# Reading a minibinder interface, mutation by mutation

The starting design is an 86-residue minibinder that rests its second and third helices against the B12-binding domain of dimethylamine corrinoid protein 2 from Methanosarcina acetivorans.

Target sequence: LGVIVNGTVEGDVHDIGKSIVSTMLQSAGFEVHDIGRDVPIKNFVEKAKEVNADMIGLSALMTTTMQGQRDVIELLKEEGMRERVKVMVGGAPATQAWADKIGADCYAENASEAVAKAKELLLGK

Starting binder: SRLRAAIRVGKRWVRRQVIELAREEDLSADEIVSRLYRPTFEKVVELLREFGPDGKGGYIKYLANLSIAQSALMKYALRVAEEAQQ

Co-folded model of the target and the binder:
Amino acid sequence: LGVIVNGTVEGDVHDIGKSIVSTMLQSAGFEVHDIGRDVPIKNFVEKAKEVNADMIGLSALMTTTMQGQRDVIELLKEEGMRERVKVMVGGAPATQAWADKIGADCYAENASEAVAKAKELLLGK
Amino acid sequence: SRLRAAIRVGKRWVRRQVIELAREEDLSADEIVSRLYRPTFEKVVELLREFGPDGKGGYIKYLANLSIAQSALMKYALRVAEEAQQ
Repeated sequence: LGVIVNGTVEGDVHDIGKSIVSTMLQSAGFEVHDIGRDVPIKNFVEKAKEVNADMIGLSALMTTTMQGQRDVIELLKEEGMRERVKVMVGGAPATQAWADKIGADCYAENASEAVAKAKELLLGK
Repeated sequence: SRLRAAIRVGKRWVRRQVIELAREEDLSADEIVSRLYRPTFEKVVELLREFGPDGKGGYIKYLANLSIAQSALMKYALRVAEEAQQ
């Protein structure tokens, strides 16, 4: 169905919700590379290159760590990858407004939304 | 569904936990949310069991309900924690 890199951003060790998202995406048929928590910004991009990811999922549970979501998007732009890779953001401090502000492709409030939006972005149109 | 009832009960519990932490310690909203993350997940598991088994949806539906409830409660915790900082 598509290749997704999923992780919790640098500085953030909260992974329960991210792991549920990974499990539900795998069950839906996506190839999921769950790279864990406290993931350096560059590692998201490097992994996406390595596996030819169609999407990166970015979780943050704290207002201080959600800046990592922006940092990944900016690095994708610097690497010339932004148009080739969809970006989904989630986590308690994230909102649709935040996703719009940083230029993410979507915001998912929970794992069911993550699956629905991944299908929409990667399979529909 | 019973998920909505579980979330309602969970929010009352979360609000109490946030207020107690904010009163007893000088914690930022992020610190409060971080401390409540695992206890809130444990509470969600408890509430989903209390509001009945879901024999129709299986494991994936259970995971979906966990995610919905955990997300709702953690967003609420952050909001309450931010209010307590004012």

From binder helix 2, Asp30, Ser34 and Tyr37 form hydrogen bonds in the region of target His14 and Thr63. Helix 3 runs from target Met24 past Ala111 to the loop containing Ala92. Every structure and binding outcome here comes from prediction rather than measurement.

Each round mutates the parent, meaning the best design so far, and only an improvement replaces it.

## Round 1: p.Arg38Asp

Binder Arg38, on helix 2, grazes target Ile16. True or false: p.Arg38Asp weakens predicted binding?

True, slightly. Aspartate brushes Ile16 just as lightly, so the contacts do not explain the dip.

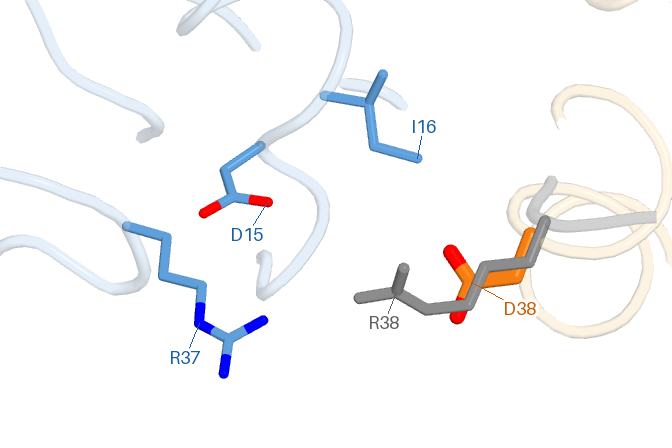
p.Arg38Asp, with the old side chain in gray, the new in orange, and target Asp15, Ile16 and Arg37 in blue. These views use one predicted model apiece and draw its polar contacts as dashes; the text counts only contacts that most of the models share.

## Round 2: p.Arg38Glu + p.Tyr76Phe

Binder Arg38, beside target Ile16, now changes together with Tyr76, a helix 3 residue without a lasting target contact. Is this variant predicted to bind more strongly?

Yes, slightly, and it becomes the parent. Glu38 still only grazes Ile16, and Phe76 finds no partner. The gain has no evident cause, and neither mutation can claim it alone.

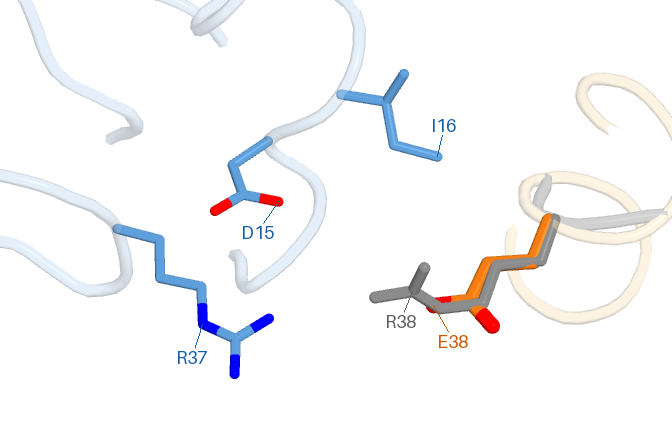
p.Arg38Glu near target Asp15, Ile16 and Arg37.

## Round 3: p.Asp30Trp

Binder Asp30 lies against target Met62 and Thr63 and hydrogen-bonds to both backbone and side chain of Thr63 and Thr64. Is predicted binding better, worse or the same with tryptophan?

Far worse. Trp30 keeps only the Met62 contact, and binder Val33 loses target Leu61. A bulky ring probably cannot replace a compact carboxylate that accepts several hydrogen bonds.

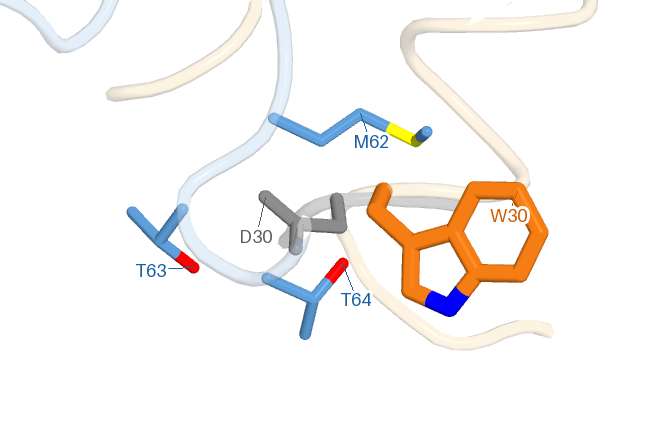
p.Asp30Trp with target Met62, Thr63 and Thr64.

## Round 4: p.Ser71Arg + p.Lys75Trp

On binder helix 3, Ser71 hydrogen-bonds to the backbone of target Glu109. Lys75 bonds to target Tyr107 and the Ala92 and Ala94 backbones while resting against Ala92 and Glu109. How does replacing both change predicted affinity?

It falls steeply. Arg71 takes over the lysine's contacts, Trp75 meets target Ala92, Pro93 and Thr95, and binder Asp30 loses its packing against target Thr63. The serine's bond is gone too, so reaching the lysine's partners from elsewhere is apparently not enough.

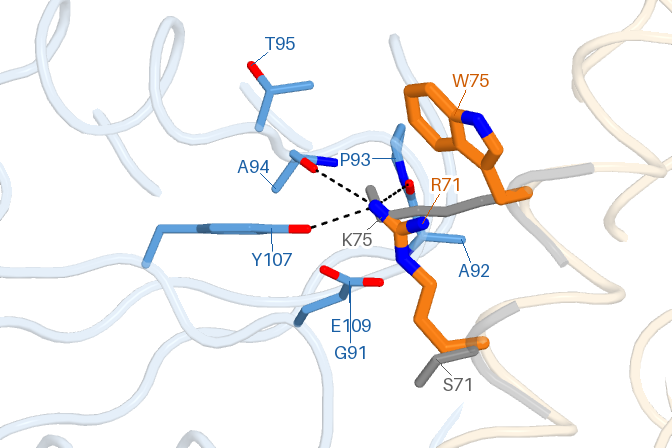
p.Ser71Arg + p.Lys75Trp with target Gly91 to Thr95, Tyr107 and Glu109.

## Round 5: p.Pro53Leu

Pro53 sits in a binder loop with no regular target contact. True or false: p.Pro53Leu makes a weaker predicted binder?

False, it is slightly stronger and becomes the parent. Leu53 also stays off the target, but binder Leu66 now meets target Ile20. Removing proline's backbone constraint may let helix 3 settle differently.

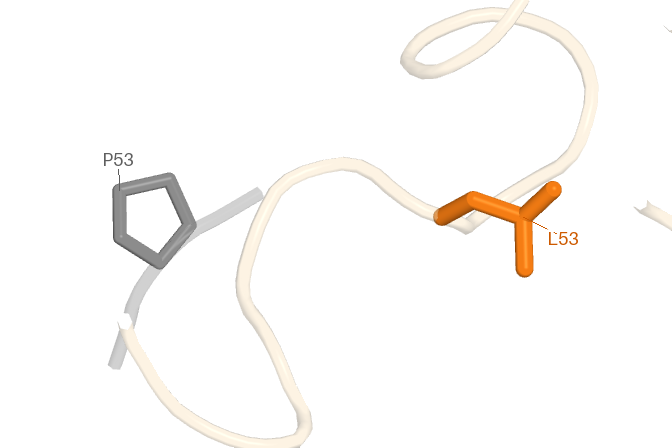
p.Pro53Leu, with the old binder laid onto the new pose and no target residue close enough to draw.

## Round 6: p.Glu38Phe

Binder Glu38 only skims target Ile16. Is the phenylalanine variant expected to bind more strongly?

No, it is weaker. Phe38 does press against Ile16, but binder Val33 loses target Leu61. The new hydrophobic contact may come at the expense of the neighboring fit.

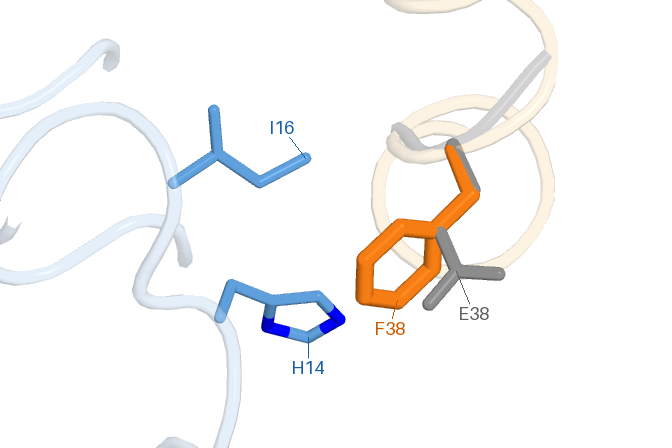
p.Glu38Phe beside target His14 and Ile16.

## Round 7: p.Lys61Glu

Binder Lys61, on helix 3, has no stable target partner. Is modelled binding better, worse or the same with its charge reversed?

About the same, so the parent stays. Glu61 has no partner either, which probably makes its charge unimportant. Binder Leu63 picks up target Ile20 without clear benefit.

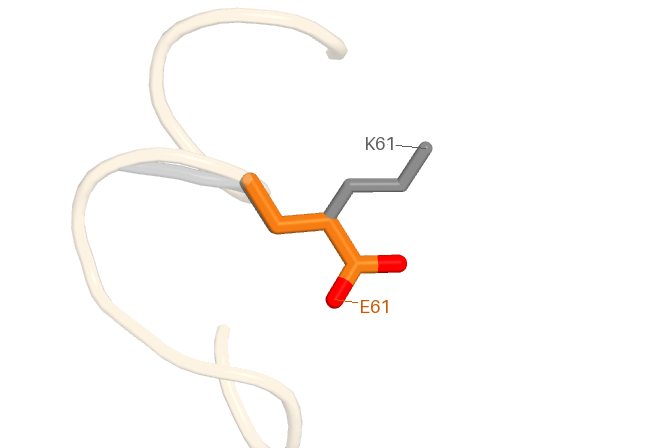
p.Lys61Glu, with no target residue near enough to show.

## Round 8: p.Lys75Thr

Binder Lys75 hydrogen-bonds to target Ala92, Ala94 and Tyr107. What does threonine do to predicted affinity?

Affinity falls. Thr75 scarcely reaches Ala92, the hydrogen bonds vanish, and binder Met74 loses target Leu61. Threonine is polar, but seems too short to bridge this gap.

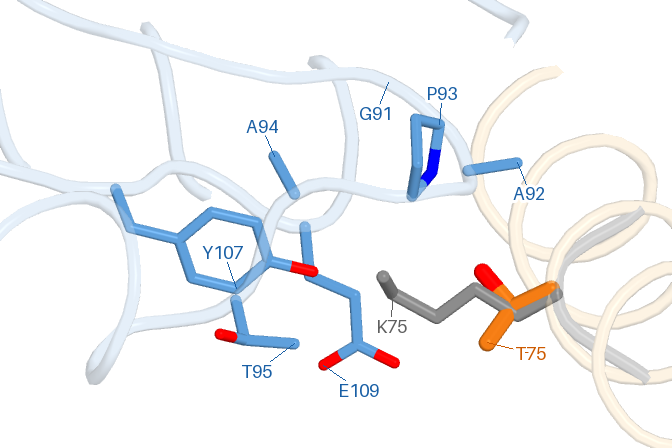
p.Lys75Thr with target Gly91 to Thr95, Tyr107 and Glu109.

## Round 9: p.Asp30Val + p.Met74Ile

Binder Asp30 bonds to target Thr63 and Thr64, while Met74, on helix 3, leans on target Leu61. True or false: these mutations weaken computed binding?

True, greatly. Val30 touches only target Met62, Ile74 shifts to target Ala92, and binder Val33 and Leu66 lose their contacts. The missing aspartate bonds are a likely cause, as in round 3, though Ile74 may contribute.

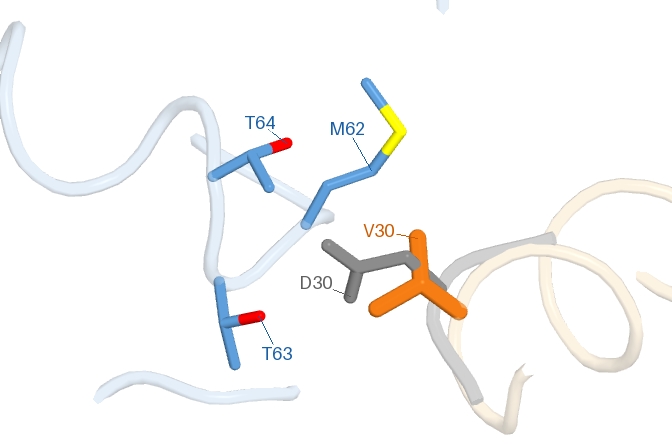
p.Asp30Val with target Met62, Thr63 and Thr64.

## Round 10: p.Leu63Gln + p.Lys75Trp

On helix 3, binder Leu63 covers target Thr23 and Met24, and Lys75 bonds to target Tyr107 and the Ala92 loop. Is this variant a stronger predicted binder?

No, it is far weaker. Gln63 keeps only Met24, and Trp75 merely brushes Ala92. Binder Tyr59 gains target Thr23, but binder Leu66 and Met74 lose their contacts. Losing the lysine's bonds probably hurts, although the two effects cannot be separated.

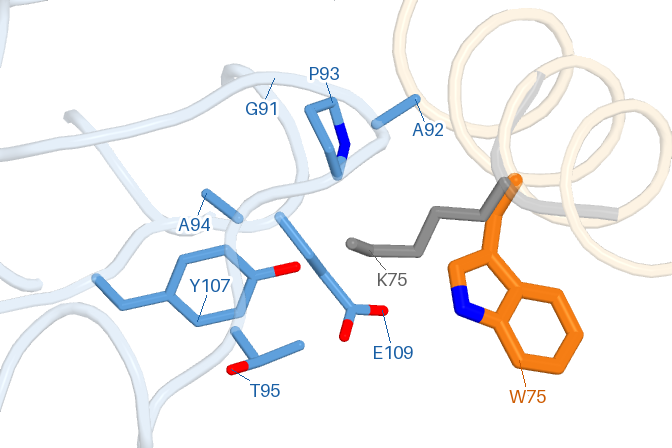
p.Lys75Trp with target Gly91 to Thr95, Tyr107 and Glu109.

## Round 11: p.Ala64His

Binder Ala64, on helix 3, sits against target Met24. Does histidine make predicted binding better, worse or the same?

Worse. His64 trades that packing for a hydrogen bond to target Ser112, and binder Asp30 loses a bond to target Thr63. The larger side chain may nudge the whole binder.

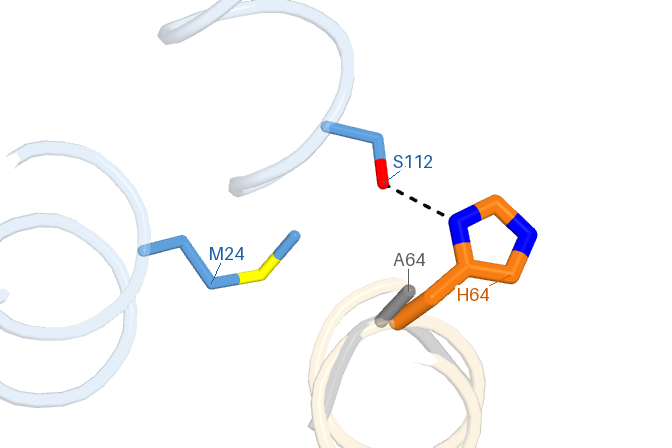
p.Ala64His with target Met24 and Ser112.

## Round 12: p.Tyr59Lys + p.Ser67Gly

On binder helix 3, Tyr59 has no persistent target contact, whereas Ser67 touches target Ala111 and hydrogen-bonds to its backbone. How does predicted affinity respond to this pair?

It drops sharply. Lys59 finds no partner, and Gly67 only grazes target Ile20 and Asn110. Binder Ser71 gains target Asn110, while Lys75 leaves target Glu109. Glycine removes a hydrogen bond and may loosen the helix, but this round does not isolate it.

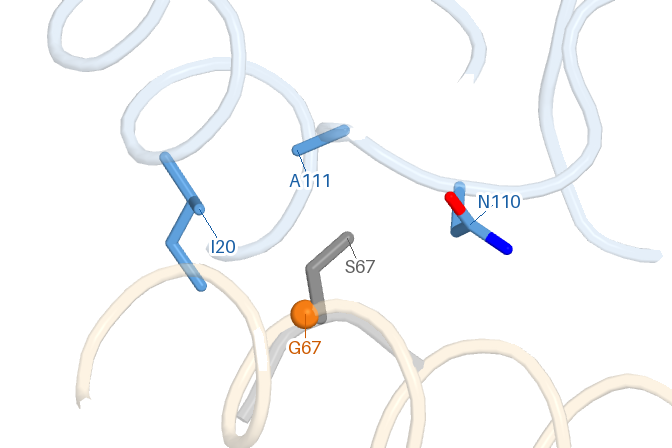
p.Ser67Gly with target Ile20, Asn110 and Ala111.

## Round 13: p.Gln70Phe

Binder Gln70, on helix 3, makes no consistent target contact. True or false: p.Gln70Phe weakens modelled binding?

False, binding strengthens, and this becomes the parent. Phe70 settles against target Ile16, which binder Tyr37 and Phe41 already touch. Burying more of that hydrophobic side chain plausibly outweighs the lost packing between binder Lys75 and target Glu109.

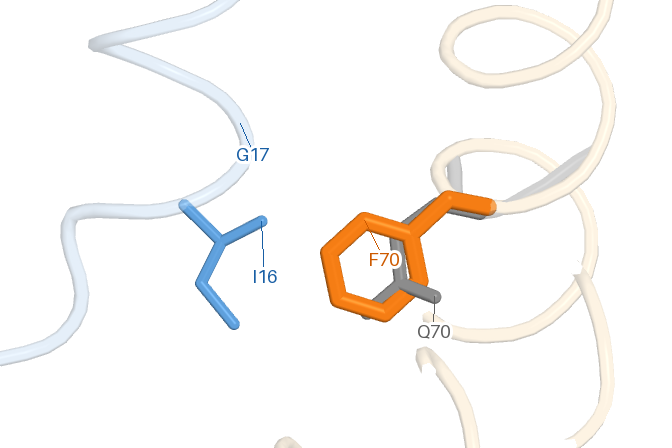
p.Gln70Phe beside target Ile16 and Gly17.

## Round 14: p.Ile68Leu

Binder Ile68, on helix 3, rests on target Asn110. Is the leucine variant predicted to be stronger?

No, it binds about as well and is not kept. The similarly sized Leu68 preserves that contact. Elsewhere, packing gained at target Ile20 and Glu109 may offset a loss at target Ser27.

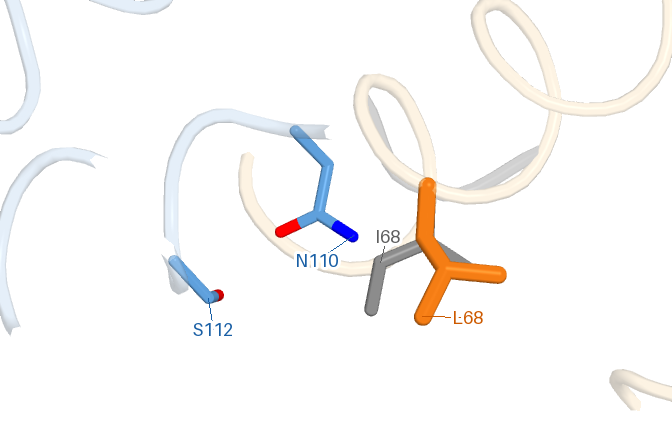
p.Ile68Leu with target Asn110 and Ser112.

## Round 15: p.Arg12Lys

Binder Arg12 lies on helix 1, away from the interface. Is expected binding better, worse or the same with lysine?

About the same, so the parent stays. Lys12 keeps the charge and remains off the target, which likely explains the result. Binder Ile60 loses target Ser27 at little apparent cost.

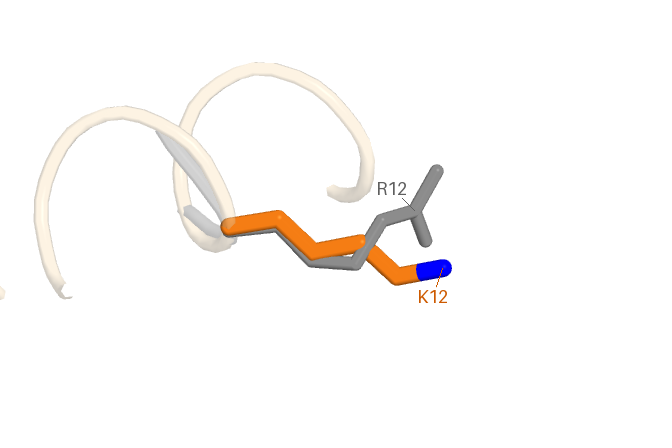
p.Arg12Lys, with no target residue close enough to draw.

## Round 16: p.Ala64Gly

The methyl group of binder Ala64 meets target Met24. What happens to predicted affinity without it?

It holds about steady, and the parent is retained. Gly64 only skims target Met24 and Ser112, but binder Leu63 gains target Ile20 and Ser71 gains target Asn110. This site seems to tolerate shrinking better than added bulk.

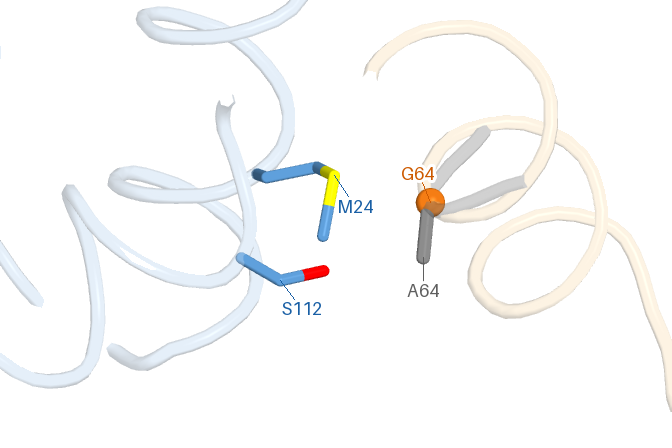
p.Ala64Gly with target Met24 and Ser112.

## Round 17: p.Tyr37Ser + p.Ile60Glu

Binder Tyr37 nestles among target His14, Ile16 and Leu61 and hydrogen-bonds to the backbone of Asp15, Ile16 and Gly17. Binder Ile60, on helix 3, touches target Ser27. True or false: replacing both weakens predicted binding?

True, by a wide margin. Ser37 hardly reaches the tyrosine's partners. Glu60 hydrogen-bonds to Ser27, but packing is lost at target Thr23 and Met24. The missing tyrosine is the likelier cause, though neither mutation is tested alone.

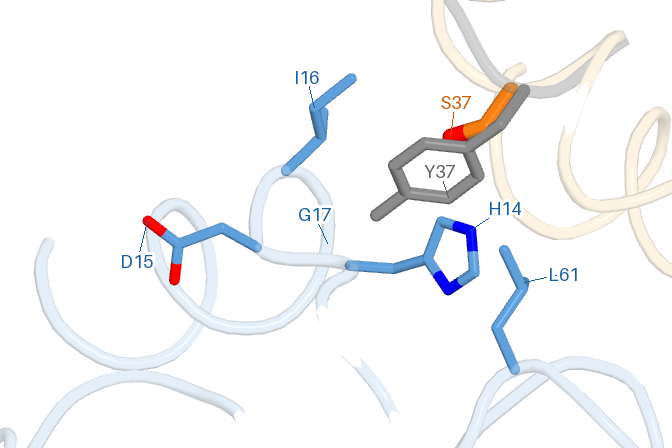
p.Tyr37Ser with target His14 to Gly17 and Leu61.

## Round 18: p.Ser67Ile

Binder Ser67 touches target Ala111 and bonds to its backbone. Is the isoleucine variant a stronger predicted binder?

No, it is far weaker. Ile67 contacts target Gly17, Ile20 and Ala111, and binder Lys75 gains contacts too. However, the serine's hydrogen bond disappears, as do the links from binder Ala64, Ile68 and Ser71 to target Met24, Asn110 and Glu109. A branched side chain probably wedges this stretch of helix away.

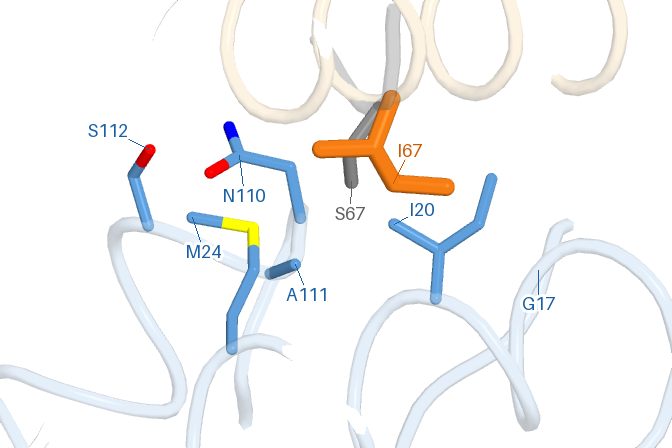
p.Ser67Ile with target Gly17, Ile20, Met24 and Asn110 to Ser112.

## The design with p.Arg38Glu + p.Pro53Leu + p.Gln70Phe + p.Tyr76Phe

The best design carries the mutations from rounds 2, 5 and 13 and is predicted to bind far better than the start, with a confidently modelled interface.

Final binder: SRLRAAIRVGKRWVRRQVIELAREEDLSADEIVSRLYEPTFEKVVELLREFGLDGKGGYIKYLANLSIAFSALMKFALRVAEEAQQ

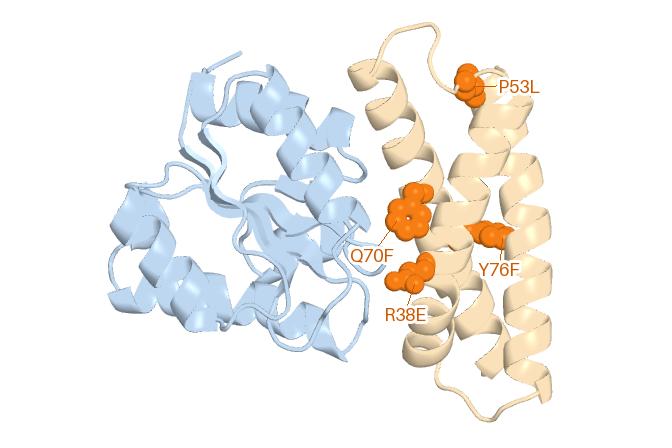
The final complex, with the target pale blue, the binder pale orange and side chains that differ from the start as orange spheres.

## What this target wants from a binder

The predictions favor polar side chains of the right length to reach the target's backbone. These are a compact Asp30 at target Thr63 and Thr64, a small Ser67 at target Ala111, and a long Lys75 at the target's Ala92 loop. Binder Tyr37 probably belongs with them, supplying both a ring and a hydroxyl near target Ile16.

Around these anchors, the predictions favor hydrophobic cover, notably binder Phe70 on target Ile16. Placement matters, since phenylalanine at binder position 38 reaches the same residue and fares worse. Binder positions 12, 61 and 68 tolerate the substitutions tried. The changes to avoid are added bulk at binder positions 64 and 67, and any exchange of an anchor's hydrogen bonds for hydrophobic contact.